Q: What is the target, and where does the binder sit on it?

A: It is a HEAT repeat domain-containing protein from Aquificota, possibly just one domain of it. The binder, a nanobody, sits on a mostly helical surface with both hydrophobic and charged side chains.

Q: Here is the target: MDFDDKLILGLKNPITQTRMFVIELIGRRRVEKAVEHLCQLARDSEDTYELVTIFNALHAIGAQGALECMKELADRKNNHILKKHIEQLLG

And here is the starting nanobody: QVQLVESGGGLVRPGGSLRLSCAASGSDFEVLVMGWYRQAPGKQRELVARIFIDGGTDYADSVKGRFTISRDNAKNAVYLQMNSLKPEDTAVYYCNAFVFMDDFAVYWGQGTQVTVSS

Modelled complex:
Amino acid sequence: MDFDDKLILGLKNPITQTRMFVIELIGRRRVEKAVEHLCQLARDSEDTYELVTIFNALHAIGAQGALECMKELADRKNNHILKKHIEQLLG
Amino acid sequence: QVQLVESGGGLVRPGGSLRLSCAASGSDFEVLVMGWYRQAPGKQRELVARIFIDGGTDYADSVKGRFTISRDNAKNAVYLQMNSLKPEDTAVYYCNAFVFMDDFAVYWGQGTQVTVSS
Repeated sequence: MDFDDKLILGLKNPITQTRMFVIELIGRRRVEKAVEHLCQLARDSEDTYELVTIFNALHAIGAQGALECMKELADRKNNHILKKHIEQLLG
Repeated sequence: QVQLVESGGGLVRPGGSLRLSCAASGSDFEVLVMGWYRQAPGKQRELVARIFIDGGTDYADSVKGRFTISRDNAKNAVYLQMNSLKPEDTAVYYCNAFVFMDDFAVYWGQGTQVTVSS
């Protein structure tokens, strides 16, 4: 199991501070294979701070699937802070 | 288990400098991110600076250009050089580490007081 696979498993860590670091490292390392895992975490999350952190990571990865995920979730979450944030990222 | 040992705080006049140090000790761990947070009386703890294992850094806007974070991977240590200190920098400074052992974990130091006063 390589380090990026360990990071992806870390997205299931119950401790929010730990998950936030994991999400940030995934984005910083541009882990493309994590995109669907980040998207699923975002679908299940109602924490605006976690959602912003996930969107920063998805934007840093920059893959087509990441962009599609961000746009879909921004619409479905009905969260205007998140919508404003995605507009600033893509701006 | 990982332990963080902080040093270098103290009292300094405005415009002065201090260097904070923090070392992570223990066995069979890898330090992924190290950094410094601070908490002034009546305020929430805030990020000051952090450095990632790849050498990347983040700084709070209020300290950019004045503070520099660096790390020594051989010692698992992080250093914060604080220049041009202002009274607003007065706080307890906490070392923080994000590590991997058999899982990911976050550790905090006990804090070191920095006081900037005329």

How do they meet?

A: Numbering runs sequentially along each chain, with no antibody scheme. In CDR1, L32 and V33 touch target F3, F21 and L25. In CDR2, R50 and D54 form salt bridges with target E24 and R28, while F52 rests on target L25 and R28. CDR3 covers much of the remaining site, and framework W108 meets target Q17. All structures are computed, and each effect reflects how a predicted interface is rated, not a measurement.

Q: What does F100T do in the binder's CDR3?

A: The mutant is expected to be a stronger binder. F100 lay against target K6, whereas threonine hydrogen-bonds to it, and the backbone of binder M101 adds another bond. The lysine seems better served by polar partners here. This mutant becomes the parent sequence, the basis for edits and comparisons.

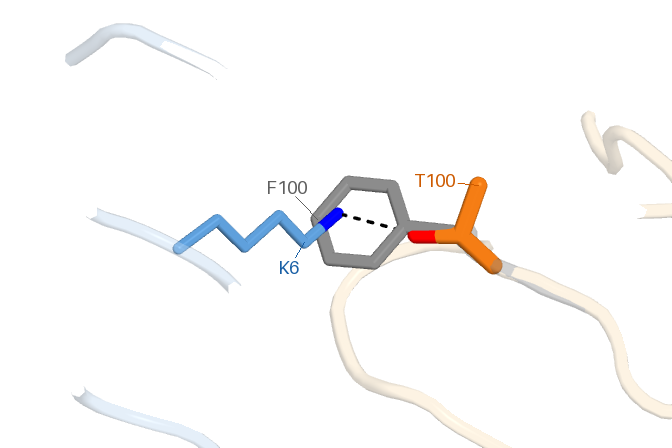
F100T beside target K6, with the old side chain gray, the new one orange and target residues blue. The close-ups each come from a single predicted structure, whose polar contacts are dashed; the text follows the consensus of the predictions, so the two can differ.

Q: What about F98V, in the same loop?

A: Computed binding goes down sharply. F98 spans target T18, F21, V22 and L25, and with valine no reliable binding arrangement emerges. The smaller side chain probably cannot fill this largely hydrophobic patch.

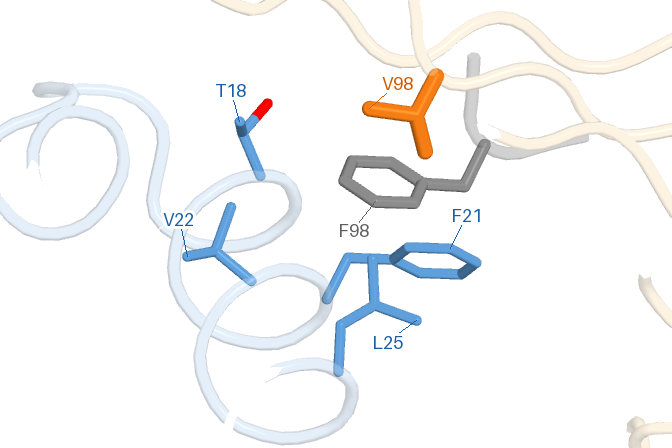
F98V with target T18, F21, V22 and L25.

Q: And G56Y/M101D, in CDR2 and CDR3?

A: The pair is predicted to be very damaging. Y56 hydrogen-bonds to the backbone of target R28, which glycine only grazed. However, D101 loses the backbone bond to target K6, and binder W108 leaves target Q17. Neither edit can be blamed separately.

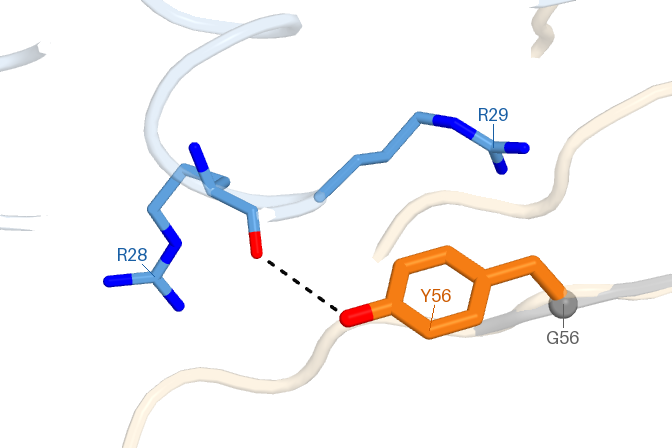
G56Y near target R28 and R29, with the old binder laid onto the new pose.

Q: How does F52W/G56S fare in CDR2?

A: The modelled interaction gets much weaker. Tryptophan keeps target R28 but trades L25 for E24, and serine hydrogen-bonds to R28. Binder R50 and T100 gain packing, but L32 and V33 lose their hold on target F3, L25 and F21. That loss of hydrophobic contact may outweigh the gains.

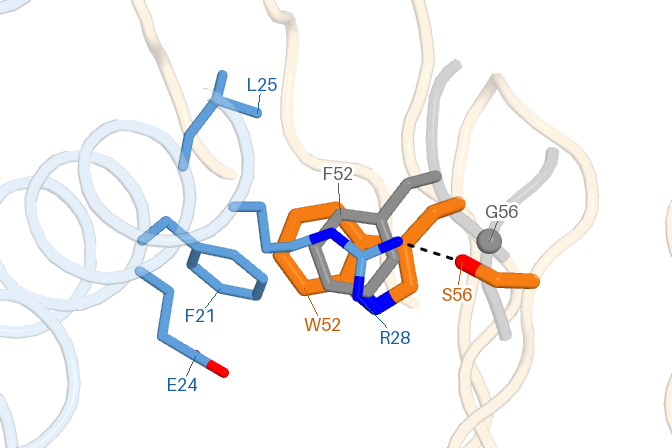
F52W/G56S with target F21, E24, L25 and R28.

Q: What happens with R50Y/V106S, in CDR2 and CDR3?

A: It is predicted to be tolerated, with little change. Y50 gives up the salt bridge to target E24 but hydrogen-bonds to target Q17 and lies against F21. Serine loses valine's packing on target Q17, T18 and F21. Binder F52 gains contacts while F98 and W108 lose some, so the changes may cancel. The parent sequence stays.

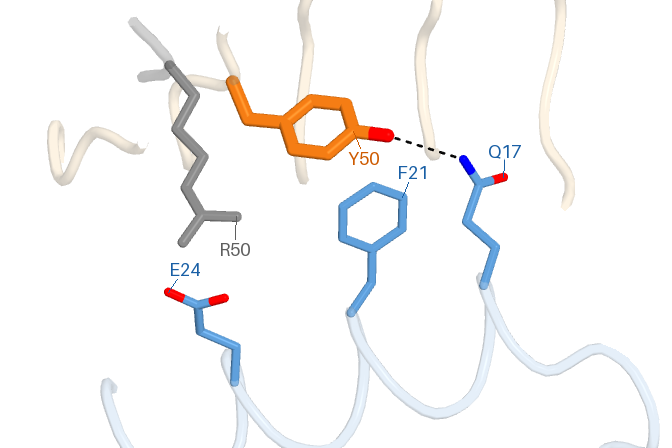
R50Y with target Q17, F21 and E24.

Q: And D58Y/V106N, in those same loops?

A: This mutant is far inferior by the score, and its placement is uncertain. D58 only brushed target R28, while V106 covered target Q17, T18 and F21. Asparagine may suit that patch poorly, but polar serine was tolerated in another pairing, and the tyrosine could also be responsible.

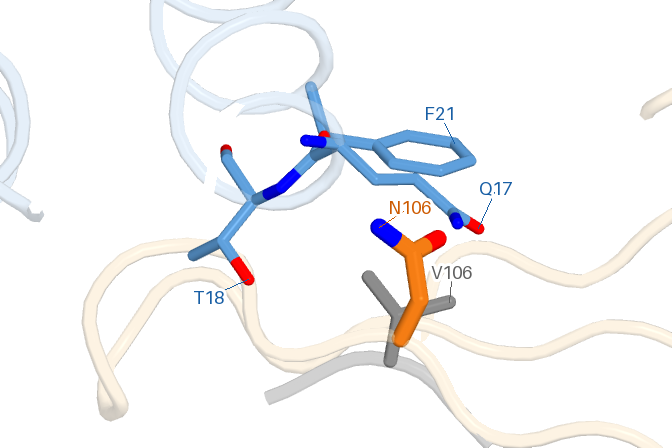
V106N near target Q17, T18 and F21, with the variant laid onto the earlier design's pose.

Q: What of D54Y/G56D in CDR2?

A: Computed binding drops steeply, with no dependable pose. In this parent sequence, both original residues make only marginal contact with target R28. Moving the negative charge and replacing a flexible glycine might disturb the loop, but the contacts do not settle it.

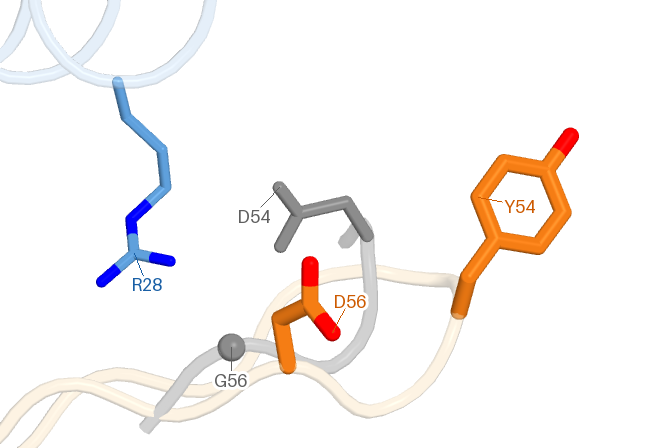
D54Y/G56D beside target R28.

Q: What does V106I do by itself?

A: The mutant is expected to be a much weaker binder. Of valine's partners, target Q17, T18 and F21, isoleucine keeps only F21, and the nanobody shifts. Binder E30 gains a salt bridge to target K6, but L32, V33 and F52 lose their grip on target L25, F21 and R28, respectively. In this setting, the extra carbon seems to favor a different seating.

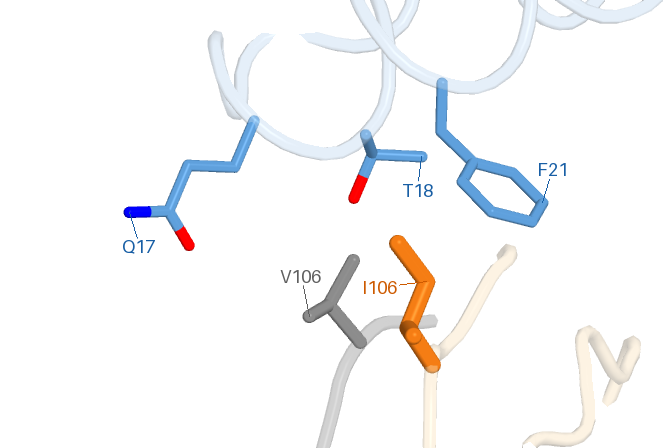
V106I with target Q17, T18 and F21.

Q: How about V33I/N96F, in CDR1 and CDR3?

A: The pair is predicted to be advantageous. Isoleucine keeps valine's contact with target F21, and F96 now presses against that ring, which asparagine hardly reached. Fuller hydrophobic cover of F21 plausibly outweighs binder W108 losing target Q17, though neither edit is isolated. Both enter the parent sequence.

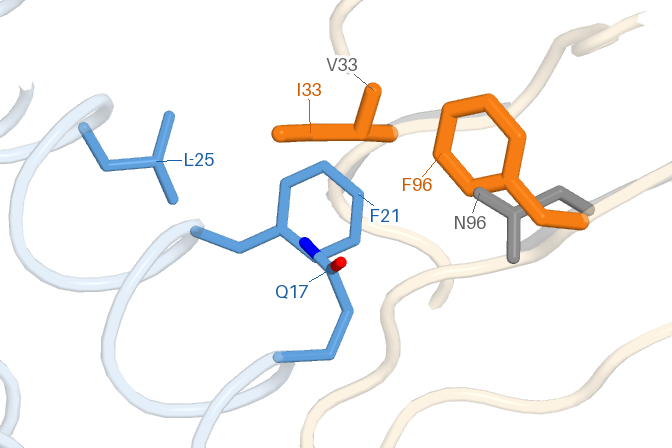
V33I/N96F with target Q17, F21 and L25.

Q: And T57R/F104S, in CDR2 and CDR3?

A: The modelled interaction weakens greatly. Binder position 57 has no stable target contact either way. F104 lay among target F3, K6, L7, G10 and V22, whereas serine touches target L9 and hydrogen-bonds to K6 and N13. The nanobody shifts, and CDR2 loses its packing and salt bridge at target R28. Removing the ring is the likelier cause.

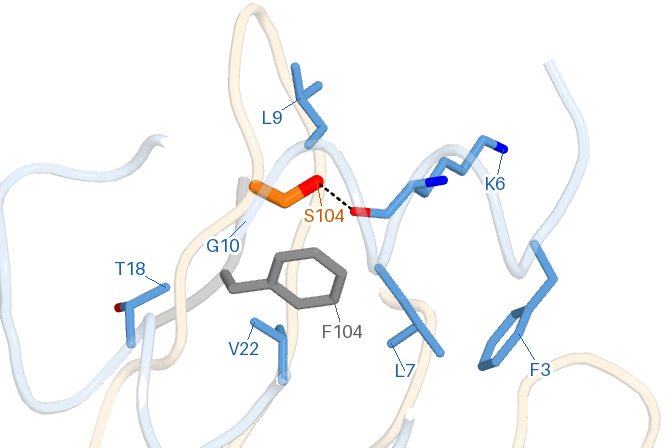
F104S with target F3, K6, L7, L9, G10, T18 and V22.

Q: What follows from R50D/D102T, also in CDR2 and CDR3?

A: Computed binding goes far down. Arginine's salt bridge with target E24 gives way to two negative charges close together, while binder position 102 skims target K6 before and after. Repulsion is the natural inference, although the edits come together.

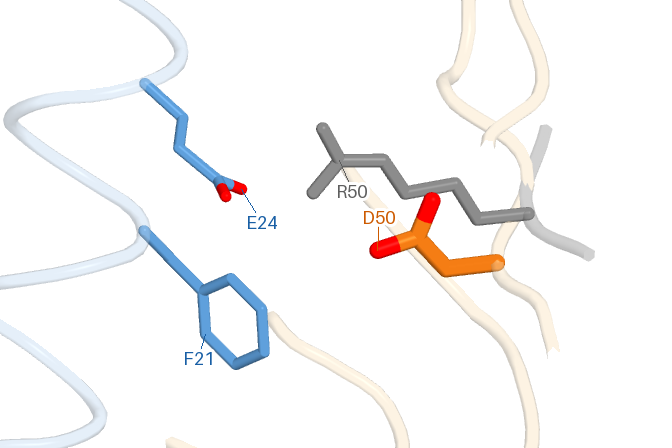
R50D with target F21 and E24.

Q: What about F52R/F104Y?

A: It is predicted to be highly damaging, and no convincing pose is found. F52 rested on target L25 and R28, so arginine could bring like charges together. Tyrosine adds a hydroxyl to the ring that sat by target L7 and V22. Either might contribute.

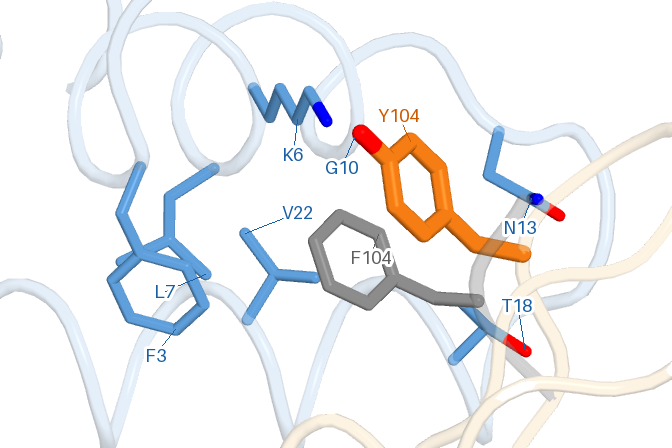
F104Y with target F3, K6, L7, G10, N13, T18 and V22.

Q: And G56R/F98L?

A: By the score it is greatly inferior, with no trustworthy placement. Arginine replaces a glycine near the positive target R28, and leucine removes the ring covering target T18, F21, V22 and L25. The result fits a need for phenylalanine at binder position 98, without isolating it.

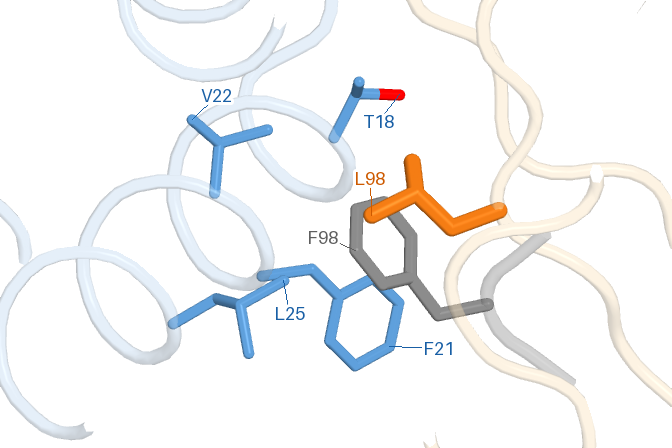
F98L with target T18, F21, V22 and L25.

Q: What does F104Y do alone?

A: The modelled interaction becomes much weaker. Tyrosine retains most of phenylalanine's partners, trades target F3 for T18, and hydrogen-bonds to the backbone of target K6 and L7. Binder V106 loses target Q17. The new bonds apparently do not repay fitting a hydroxyl into this snug, largely nonpolar spot.

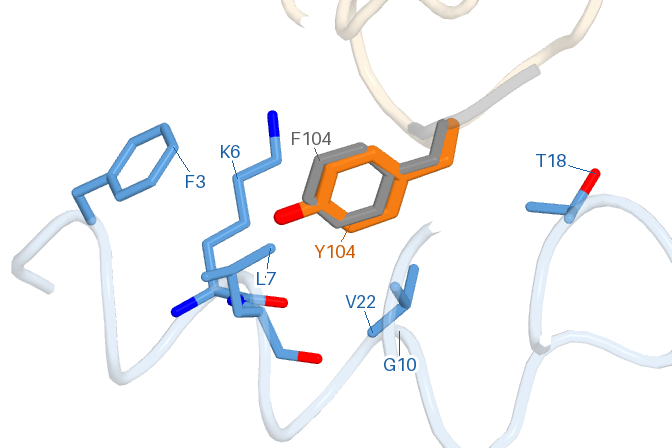
F104Y with target F3, K6, L7, G10, T18 and V22.

Q: How does G56Y/V106I fare?

A: The mutant is superior by the score. Y56 lies against target R28, which glycine scarcely touched, and aromatic rings suit arginine's flat charged group. I106 keeps all of valine's partners, target Q17, T18 and F21. Each edit appeared earlier in a much poorer mutant, so their pairing or the presence of binder I33 and F96 may matter. Both join the parent sequence.

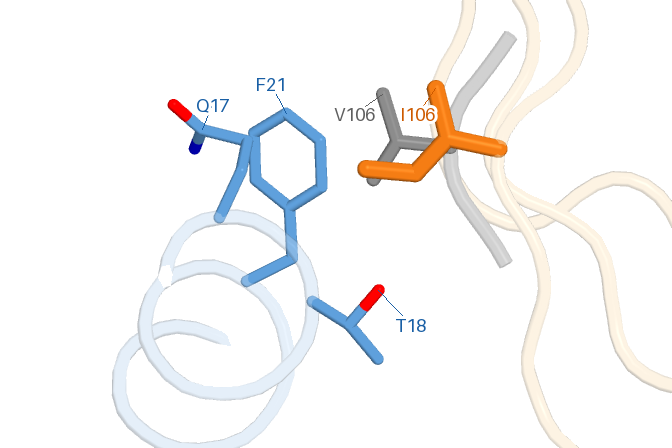
V106I with target Q17, T18 and F21.

Q: What happens with Y56P/F98Y?

A: Computed binding falls a long way, and the pose is unresolved. Proline removes the ring on target R28 and constrains CDR2. Tyrosine brings a hydroxyl to the patch of target T18, F21 and L25 that F98 covered. Their effects cannot be separated.

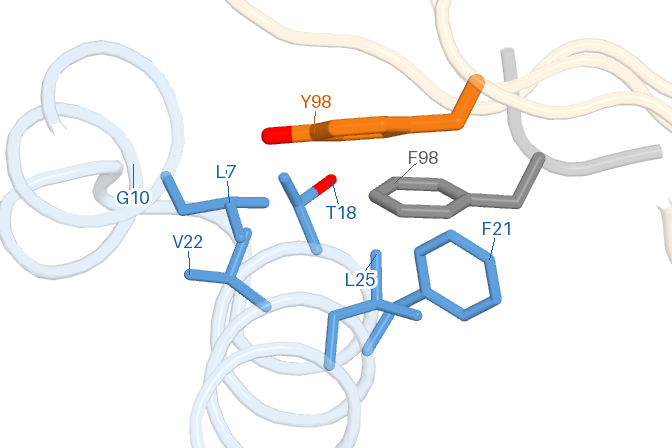
F98Y with target L7, G10, T18, F21, V22 and L25.

Q: And F98W/F104M, both in CDR3?

A: A far weaker binder is expected, with no settled pose. Tryptophan is bulkier than the ring on target T18, F21 and L25, and methionine is more flexible than the ring on target K6, L7, G10 and V22. Hydrophobicity alone seems insufficient, so shape probably matters.

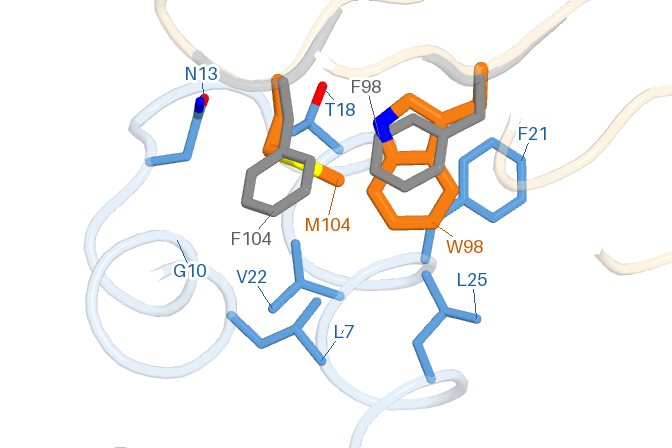
F98W/F104M near target L7, G10, N13, T18, F21, V22 and L25, with the variant laid onto the earlier design's pose.

Q: What does R50Y do alone?

A: It is predicted to be severely damaging. Tyrosine abandons the salt bridge with target E24 and lies on target L25 and R28. Binder L32 loses target L25, and T100 and M101 lose their bonds to target K6. The tolerance seen alongside V106S therefore seems to depend on context.

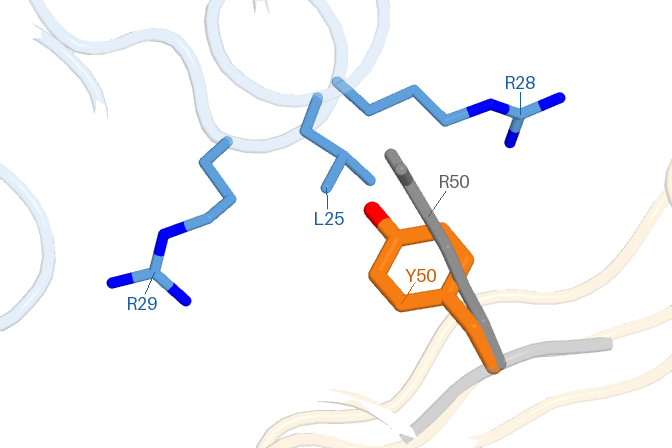
R50Y near target L25, R28 and R29, with the old binder laid onto the new pose.

Q: Which design comes out best overall?

A: The one carrying V33I/G56Y/N96F/F100T/V106I. It is far superior to the start by the score, and its interface is confidently predicted.

Its sequence is: QVQLVESGGGLVRPGGSLRLSCAASGSDFEVLIMGWYRQAPGKQRELVARIFIDGYTDYADSVKGRFTISRDNAKNAVYLQMNSLKPEDTAVYYCFAFVTMDDFAIYWGQGTQVTVSS

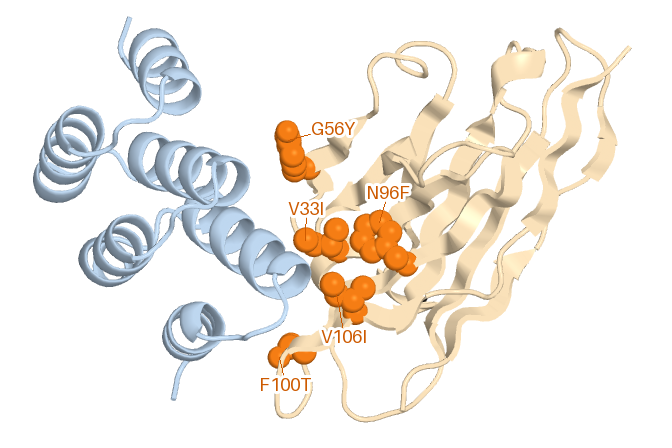
The final complex, with the target pale blue, the binder pale orange and side chains that differ from the start as orange spheres.

Q: What does this target want from a binder?

A: The predictions favor a hydrophobic core with phenylalanine at binder positions 98 and 104, the first over target T18, F21 and L25, the second against K6, L7, G10 and V22. Binder I33, F96 and I106 surround target F21, while L32 covers target F3 and L25.

Around that core, they favor hydrogen bonds to target K6 from T100 and the M101 backbone, a positive R50 opposite target E24, and acidic D54 with aromatic F52 and Y56 around target R28.

They disfavor shrinking F98, adding a hydroxyl to F104 and, less certainly, any other replacement of those rings or a negative charge facing target E24. Edits at binder positions 50, 56 and 106 need judging in context, and a new hydrogen bond is a poor guide when established contacts are lost with it.